# A minibinder against a MoaF-like domain

The target was a MoaF-like domain-containing protein from Bacteroidota, and the sequence used may cover only one domain of it. Its binding site was a surface of strands and adjoining loops, mixing aromatic and aliphatic side chains with several acidic ones.

Target sequence: MMKIGVLCAMLPMAMFSCSQKQDSTTGAVSKEVKAPTDSVSEIIGKKGILTYPDFTAYMTYESENRLHWKTVTKEGKVAEGEETVSYKRINDHIFFLSWIESDGFTVSQVIDVLNGKVEAFLSFEDPQQANGKRNFVATAATFKFEE

Starting binder, 68 residues in three helices: SEERRREAEEFLREIEEELERRASNWSPEQKERVLDMARRLVPRVKNGEMSFRTLIRIFPVLLQQAAQ

In silico complex, binder last:
Amino acid sequence: MMKIGVLCAMLPMAMFSCSQKQDSTTGAVSKEVKAPTDSVSEIIGKKGILTYPDFTAYMTYESENRLHWKTVTKEGKVAEGEETVSYKRINDHIFFLSWIESDGFTVSQVIDVLNGKVEAFLSFEDPQQANGKRNFVATAATFKFEE
Amino acid sequence: SEERRREAEEFLREIEEELERRASNWSPEQKERVLDMARRLVPRVKNGEMSFRTLIRIFPVLLQQAAQ
């Protein structure tokens, strides 16, 4: 069994069929039942490809404080930037990232690298919103690591 | 800047072309929602109030929502 985050069954009794237990194997070399290192995702120092319905974002997660983004639309228009990011690990496979761009555009993303999914909340100033509220769009993407 | 203005004008033309391509499939109400959004957002890019980078990321989603 490979290194996986599966807790080994706590039922060793079923595996110990020999009644002469005192000198029988302490049988199970305690199978290492720890969260396998390959089951804990990391994005820092890596690149991601976020495929939205109408554009693709190429992300470089430079550090817990910095990222670079580049988007390419279906029409081939390119934009890119470098941002200070608020980074949080939610669990072994899910991350919450947020940043504010120079024109006030605000992005929040929940990234599930295990299931390859992103939920994004994109907020922007819209003077026609009541009470000075910002407007938003919510959208989803697929995620995969680049290379 | 001139680049900013040029990009916004080209994007507006692309929206108008997309509306023409989809005209037979959209209700007048759907077209008007898209035009209203474009009339509201494109000038902000031309005036420097919104980056073109922002417009190209939000408008396709708004367009898709308006077509529903």

All structures here were modelled, so every effect on binding is a prediction rather than a measurement.

At the start, the binder's helix 3 lay across the target's W69, F105, F124 and V137. Helix 2 met the target's stretch from E125 to Q128, and helix 1 reached its K77. Each trial made one or two swaps in the best design so far and was compared with it.

## Helix 2 and the edges of the interface

Trial 1 combined F11N and R40L. F11, in helix 1, had no lasting contact with the target, while R40, in helix 2, formed a salt bridge with the target's D126 and rested against Q128. The pair was predicted to destabilize the complex severely, and the variant could not be placed reliably. Loss of the salt bridge was a plausible cause, but a polar residue at position 11 might also have disturbed the binder's fold, and this trial could not separate the two.

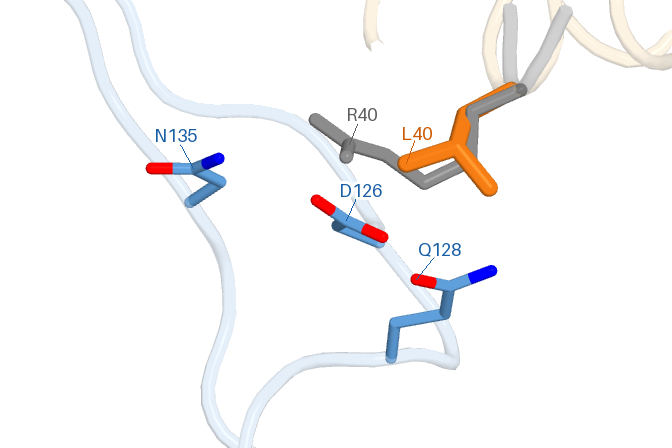
R40L laid onto the earlier design's pose, with the old side chain in gray, the new one in orange and the target's D126, Q128 and N135 in blue. The close-ups each come from a single predicted structure, whose polar contacts are dashed; a bond that most other predictions lack is treated as absent in the text.

Trial 2 made Q64E near the end of helix 3, where the glutamine only grazed the target's P53 and D54. The swap was computed to be roughly neutral and was not kept. The glutamate found no steady partner, so trading a marginal contact for none apparently cost little.

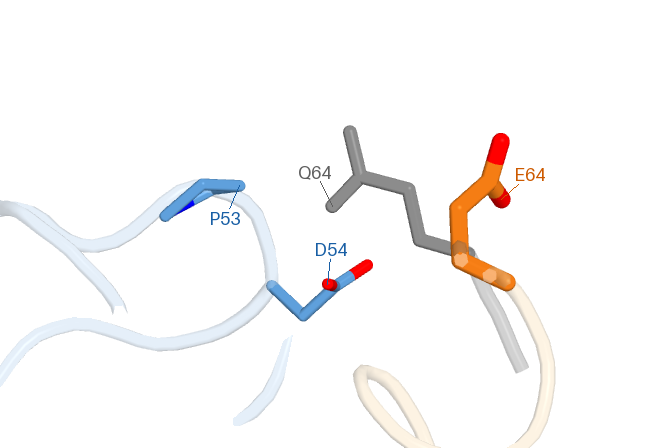
Q64E beside the target's P53 and D54.

Trial 3 tested R44I in helix 2. The arginine hydrogen-bonded to the backbone of the target's E125 and lay against E125 and P127. The variant was predicted to bind more weakly. Its position on the target was uncertain, but isoleucine's side chain cannot donate a hydrogen bond, which may have contributed.

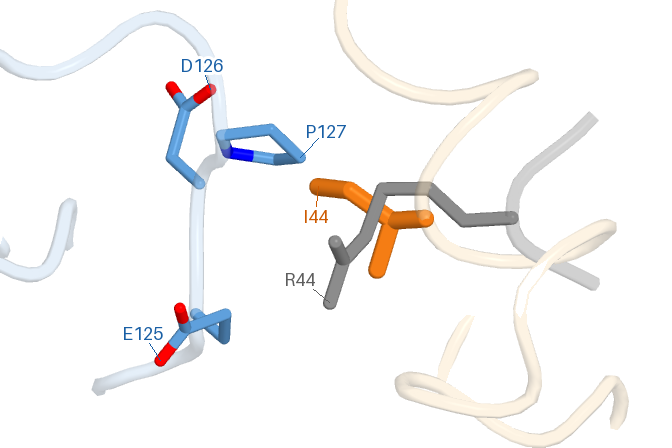
R44I with the target's E125, D126 and P127.

Trial 4 paired the same R44I swap with E10D, shortening a helix 1 glutamate that formed a salt bridge with the target's K77. Together they were expected to hurt binding, and no dependable arrangement emerged. The result resembled that of R44I alone, leaving no clear effect to assign to E10D.

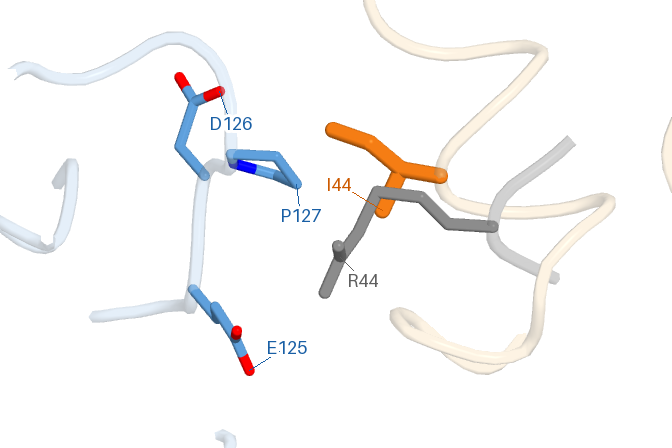
The R44I swap of this pair, near the target's E125, D126 and P127.

## The end of helix 3

Trial 5 made Q65N in helix 3, at a glutamine with no consistent target contact. The swap was predicted to stabilize the complex, and this variant replaced the starting binder as the best design so far. N65 hydrogen-bonded to the backbone of the target's A138, probably because a side chain shorter by one carbon held the amide at a suitable distance.

Contacts also changed elsewhere. The binder's M37 and L41 settled against the target's F124, and its I56 against K77, while its R57 and I58 lost touch with the target's F55 and V137, respectively. The gain may have reflected this repacking as well as the new bond.

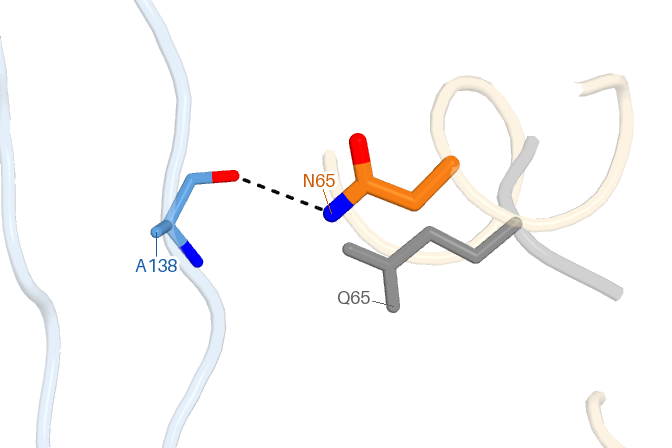
Q65N next to the target's A138.

Trial 6 tried N65A, removing the amide that bonded to the target's A138. By the model, this variant was far less likely to bind, and it had no well-defined position. Alanine's methyl group cannot make that hydrogen bond. This may not have been the whole explanation, since the starting design had formed a modelled interface without it.

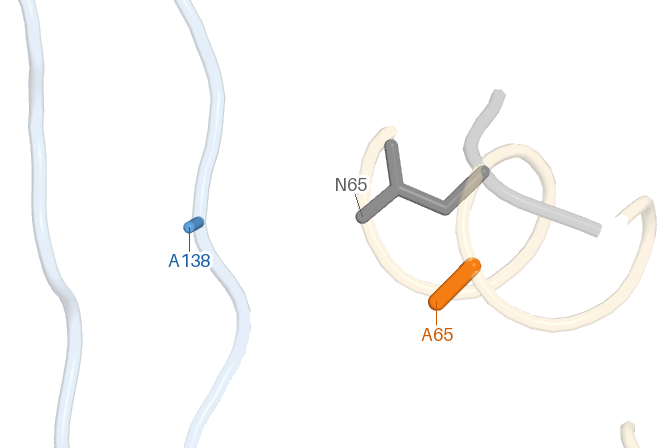
N65A laid onto the earlier design's pose, with the target's A138.

## The arginines of helix 2

Trial 7 introduced R44L. In the best design so far, R44 formed a salt bridge with the target's E125 and leaned on both E125 and P127. The swap was computed to be unfavorable. Leucine kept the packing but lost the salt bridge, and the binder's E49 now sat close to the target's E125. The arginine had probably helped offset the negative charge in this region.

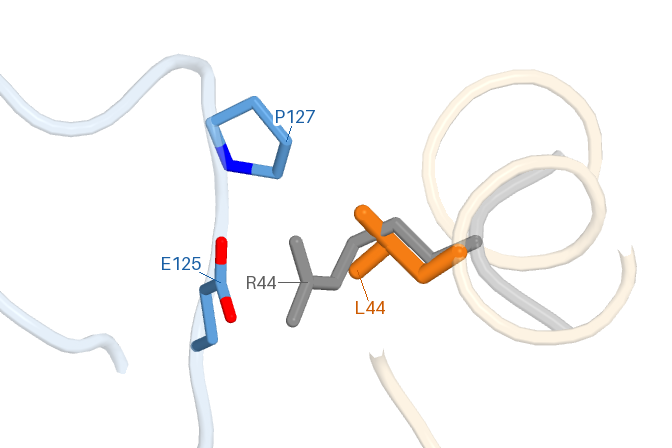
R44L beside the target's E125 and P127.

Trial 8 made R40V, replacing the arginine that paired with the target's D126 and touched Q128. Binding was predicted to be much weaker, and the model could not settle on a placement. A short, uncharged valine presumably could neither reach nor complement the aspartate. Losing R40 was therefore costly even with the binder's F11 intact.

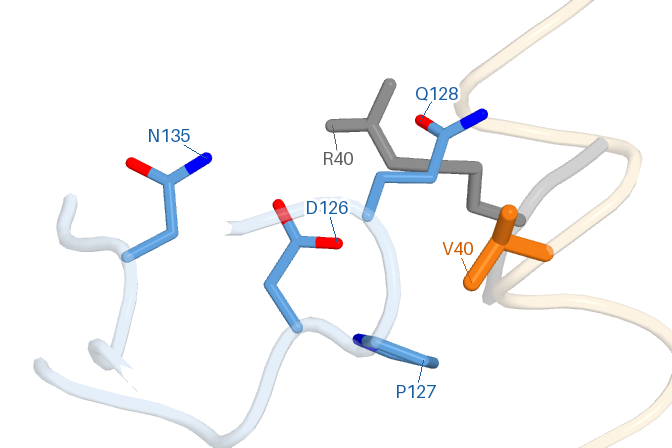
R40V among the target's D126, P127, Q128 and N135.

## The loop and the start of helix 3

Trial 9 tested T54K in helix 3, where threonine hydrogen-bonded to the target's D103 and sat against F105. The swap was expected to hurt badly, and it left the binding geometry unresolved. Although lysine might seem suited to an acidic neighborhood, it was probably too long for a space that fitted a small hydroxyl-bearing residue.

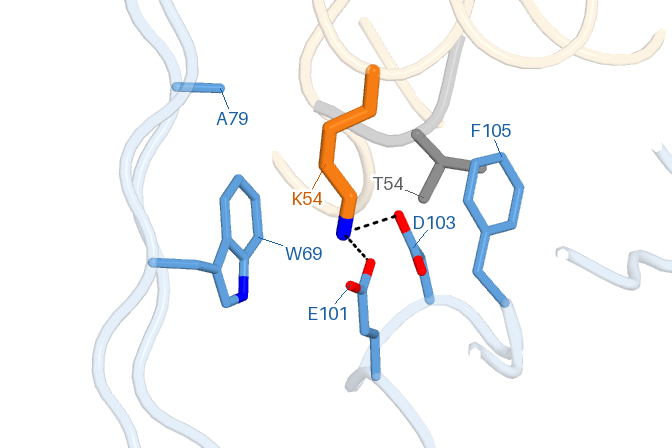
T54K with the target's W69, A79, E101, D103 and F105.

Trial 10 made S51L in the loop before helix 3. The serine lay against the target's D103 and hydrogen-bonded to it through the binder's backbone. The change was computed to be strongly unfavorable, with no trustworthy model of the complex. Leucine has the same backbone groups, so its bulk may have crowded the aspartate or altered the loop's shape.

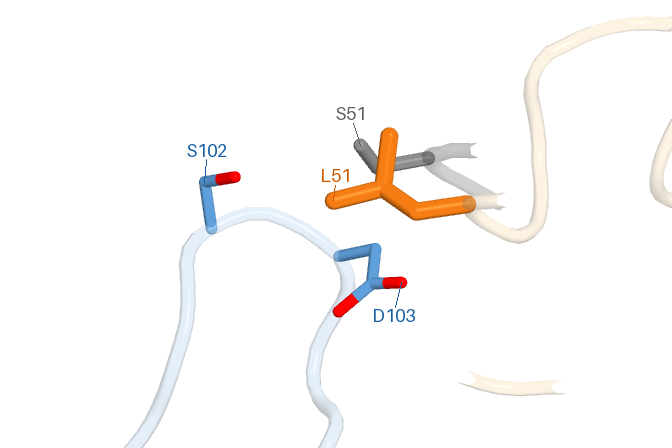
S51L near the target's S102 and D103.

Trial 11 shortened a helix 3 side chain with I56V, where isoleucine rested on the target's K77. The variant was predicted to bind more weakly. Valine only brushed the target's T73 and K77, and the bond from the binder's N65 to A138 disappeared. The missing carbon may have helped seat the helix, with consequences farther along it.

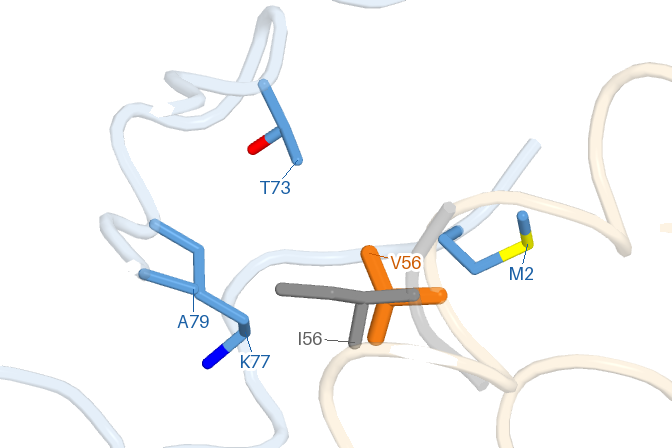
I56V with the target's T73, K77 and A79.

## Around the target's E125, P53 and A138

Trial 12 tried R44K, keeping a positive charge where arginine had paired with the target's E125 and touched P127. The swap was predicted to destabilize the complex greatly, and the binder's placement became unreliable. Lysine fared worse than either isoleucine or leucine had, so charge alone could not explain the preference. Arginine's reach and flat, hydrogen-bonding tip probably mattered too.

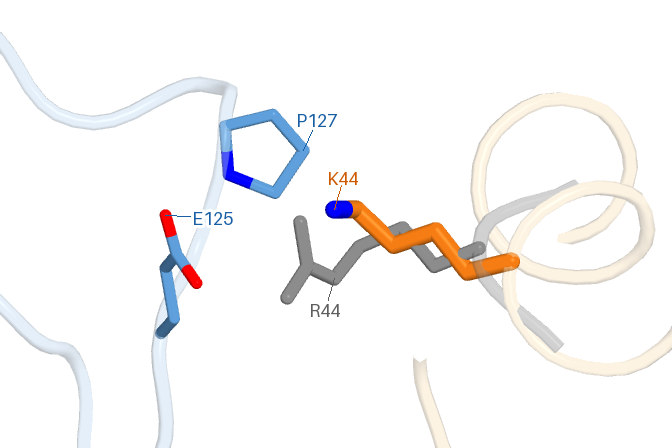
R44K beside the target's E125 and P127.

Trial 13 combined Q64K and N65A in helix 3. Q64 by now lay against the target's P53, and N65 bonded to the backbone of A138. The model made this variant much less likely to bind and gave it no clear position. N65A alone had already caused a large predicted loss, so little could be learned about the lysine.

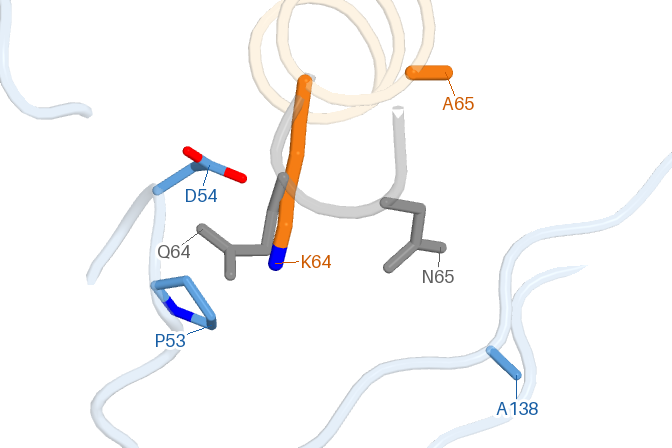
Q64K and N65A with the target's P53, D54 and A138.

Trial 14 made Q64S, replacing that same glutamine against the target's P53. The variant was predicted to bind more tightly and became the best design so far, carrying Q64S and Q65N. Serine kept the P53 contact, and the binder's I56 gained one with the target's A79. The binder's E18 also came near the target's like-charged E75. A smaller residue at position 64 may have let helix 3 sit more snugly, outweighing any repulsion.

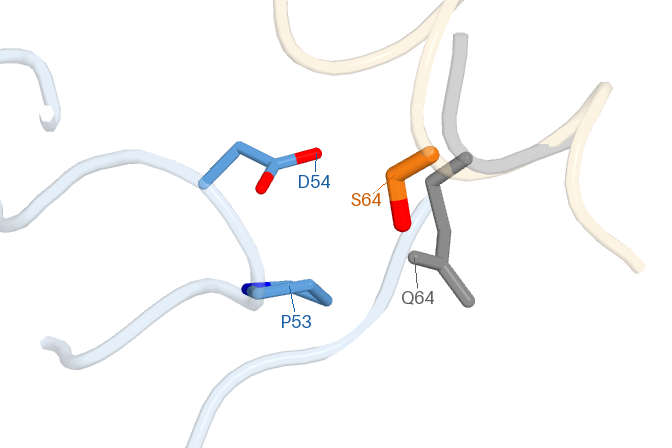
Q64S next to the target's P53 and D54.

Trial 15 applied N65A with serine now at position 64, again removing the side chain bonded to the target's A138. It was expected to hurt severely, and no reliable complex was obtained. The neighboring serine evidently could not stand in for the asparagine.

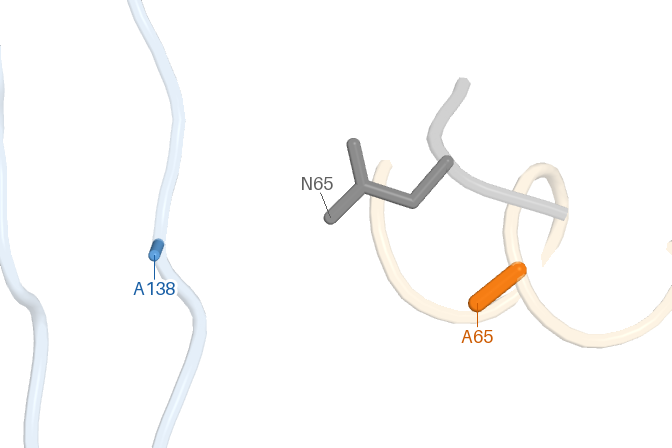
N65A near the target's A138.

## The target's strands and adjoining loops

Trial 16 introduced I56K, where the isoleucine was tucked against the target's K77 and A79. The swap was computed to be highly unfavorable. Lysine held no steady contact, the binder's F11 and F52 came away from K77, and its R44 left the target's P127. A new backbone hydrogen bond between the binder's S64 and the target's D54 did not compensate. A positive charge beside K77 probably replaced useful nonpolar packing with repulsion.

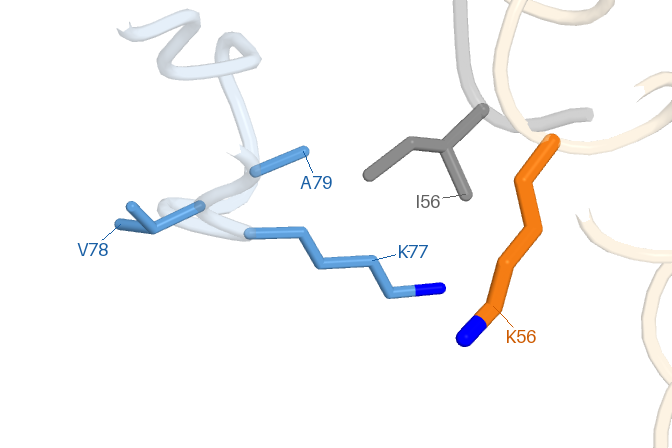
I56K with the target's K77, V78 and A79.

Trial 17 tested R44N at the helix 2 arginine that bridged to the target's E125 and lay along P127. Much weaker binding was predicted, with the binder's position left in doubt. Asparagine was presumably too short to reproduce those contacts. A polar amide thus failed to replace arginine, as the nonpolar and positively charged alternatives had.

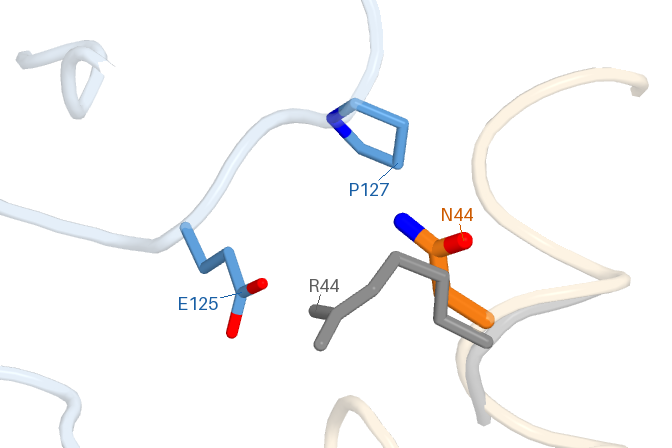
R44N beside the target's E125 and P127.

Trial 18 made R53M in helix 3. The arginine touched the target's W69 and A79, hydrogen-bonded to the backbone of E80 and formed a salt bridge with E101. The swap was predicted to destabilize the complex. The binder shifted, and methionine lay against the target's T73, K77, V78 and A79. The binder's R57 and I58 regained contact with F55 and V137, but its F11 and E14 lost their hold on K77. Arginine's polar bonds had probably fixed the helix in a way that nonpolar packing could not.

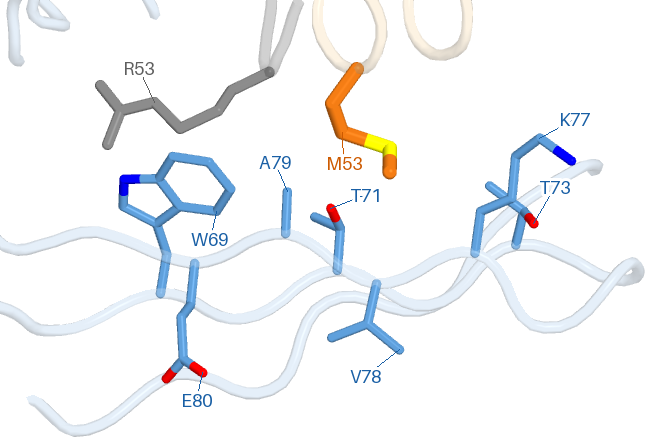
R53M among the target's W69, T73, K77, V78, A79 and E80.

Trial 19 combined I15F and V61A. I15, in helix 1, had no persistent target contact, while V61, in helix 3, sat on the target's V137 and T139. The pair was expected to help binding, and both swaps were kept. F15 likewise made no steady contact, and A61 retained valine's partners. The binder's E18 no longer sat close to the target's E75, although its F52 lost contact with K77. Phenylalanine may have adjusted the binder's internal packing, or alanine may have allowed a closer approach, but neither swap was tested alone.

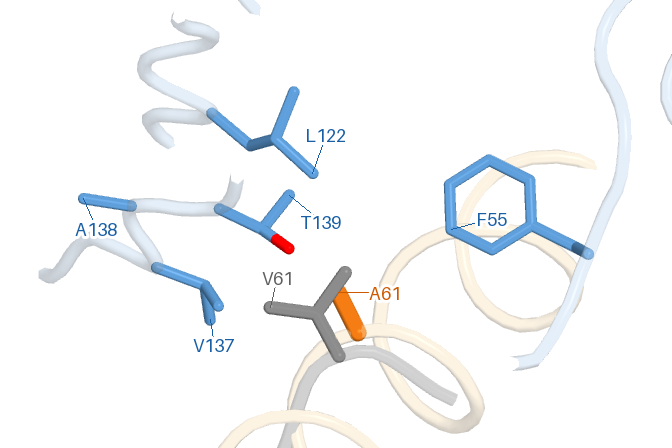
V61A with the target's F55, L122, V137, A138 and T139.

## The whole interface

The best design overall carried I15F, V61A, Q64S and Q65N. It was predicted to bind far more tightly than the starting binder, and its interface was modelled with confidence. In that model, the target's D54 hydrogen-bonded with the binder's S64 and formed a salt bridge with its R22.

Final sequence: SEERRREAEEFLREFEEELERRASNWSPEQKERVLDMARRLVPRVKNGEMSFRTLIRIFPALLSNAAQ

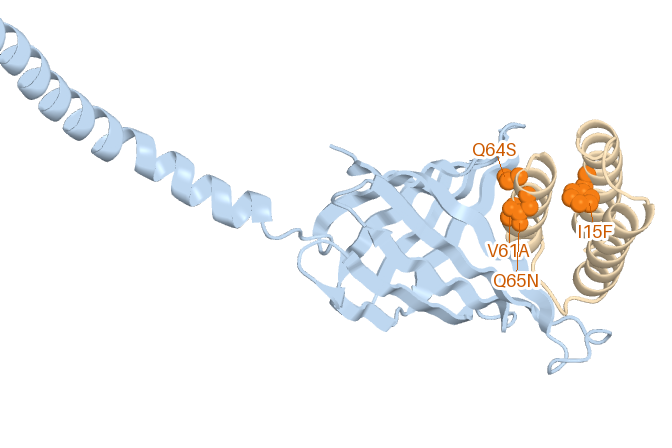
The final complex, with the target in pale blue, the binder in pale orange and the side chains that differ from the start as orange spheres.

## What this target wants from a binder

The predictions favored a helix laid across the target's aromatic and aliphatic surface, held by well-fitted polar contacts. On the binder, these came from arginines at 40, 44 and 53, facing the target's D126, E125 and E101, from small polar residues at 51 and 54 beside D103, and from asparagine at 65 for the backbone of A138. Isoleucine at 56 suited the target's K77 and A79. The binder's R57, I58, P60 and L62 covered much of the remaining surface, though they were never varied.

Toward the end of helix 3, the predictions favored serine at 64 and accepted alanine at 61, at least alongside phenylalanine at 15. They argued against replacing the tested arginines, even with lysine at 44, and against bulky residues at 51 or 54, a shorter or positively charged residue at 56, and alanine at 65.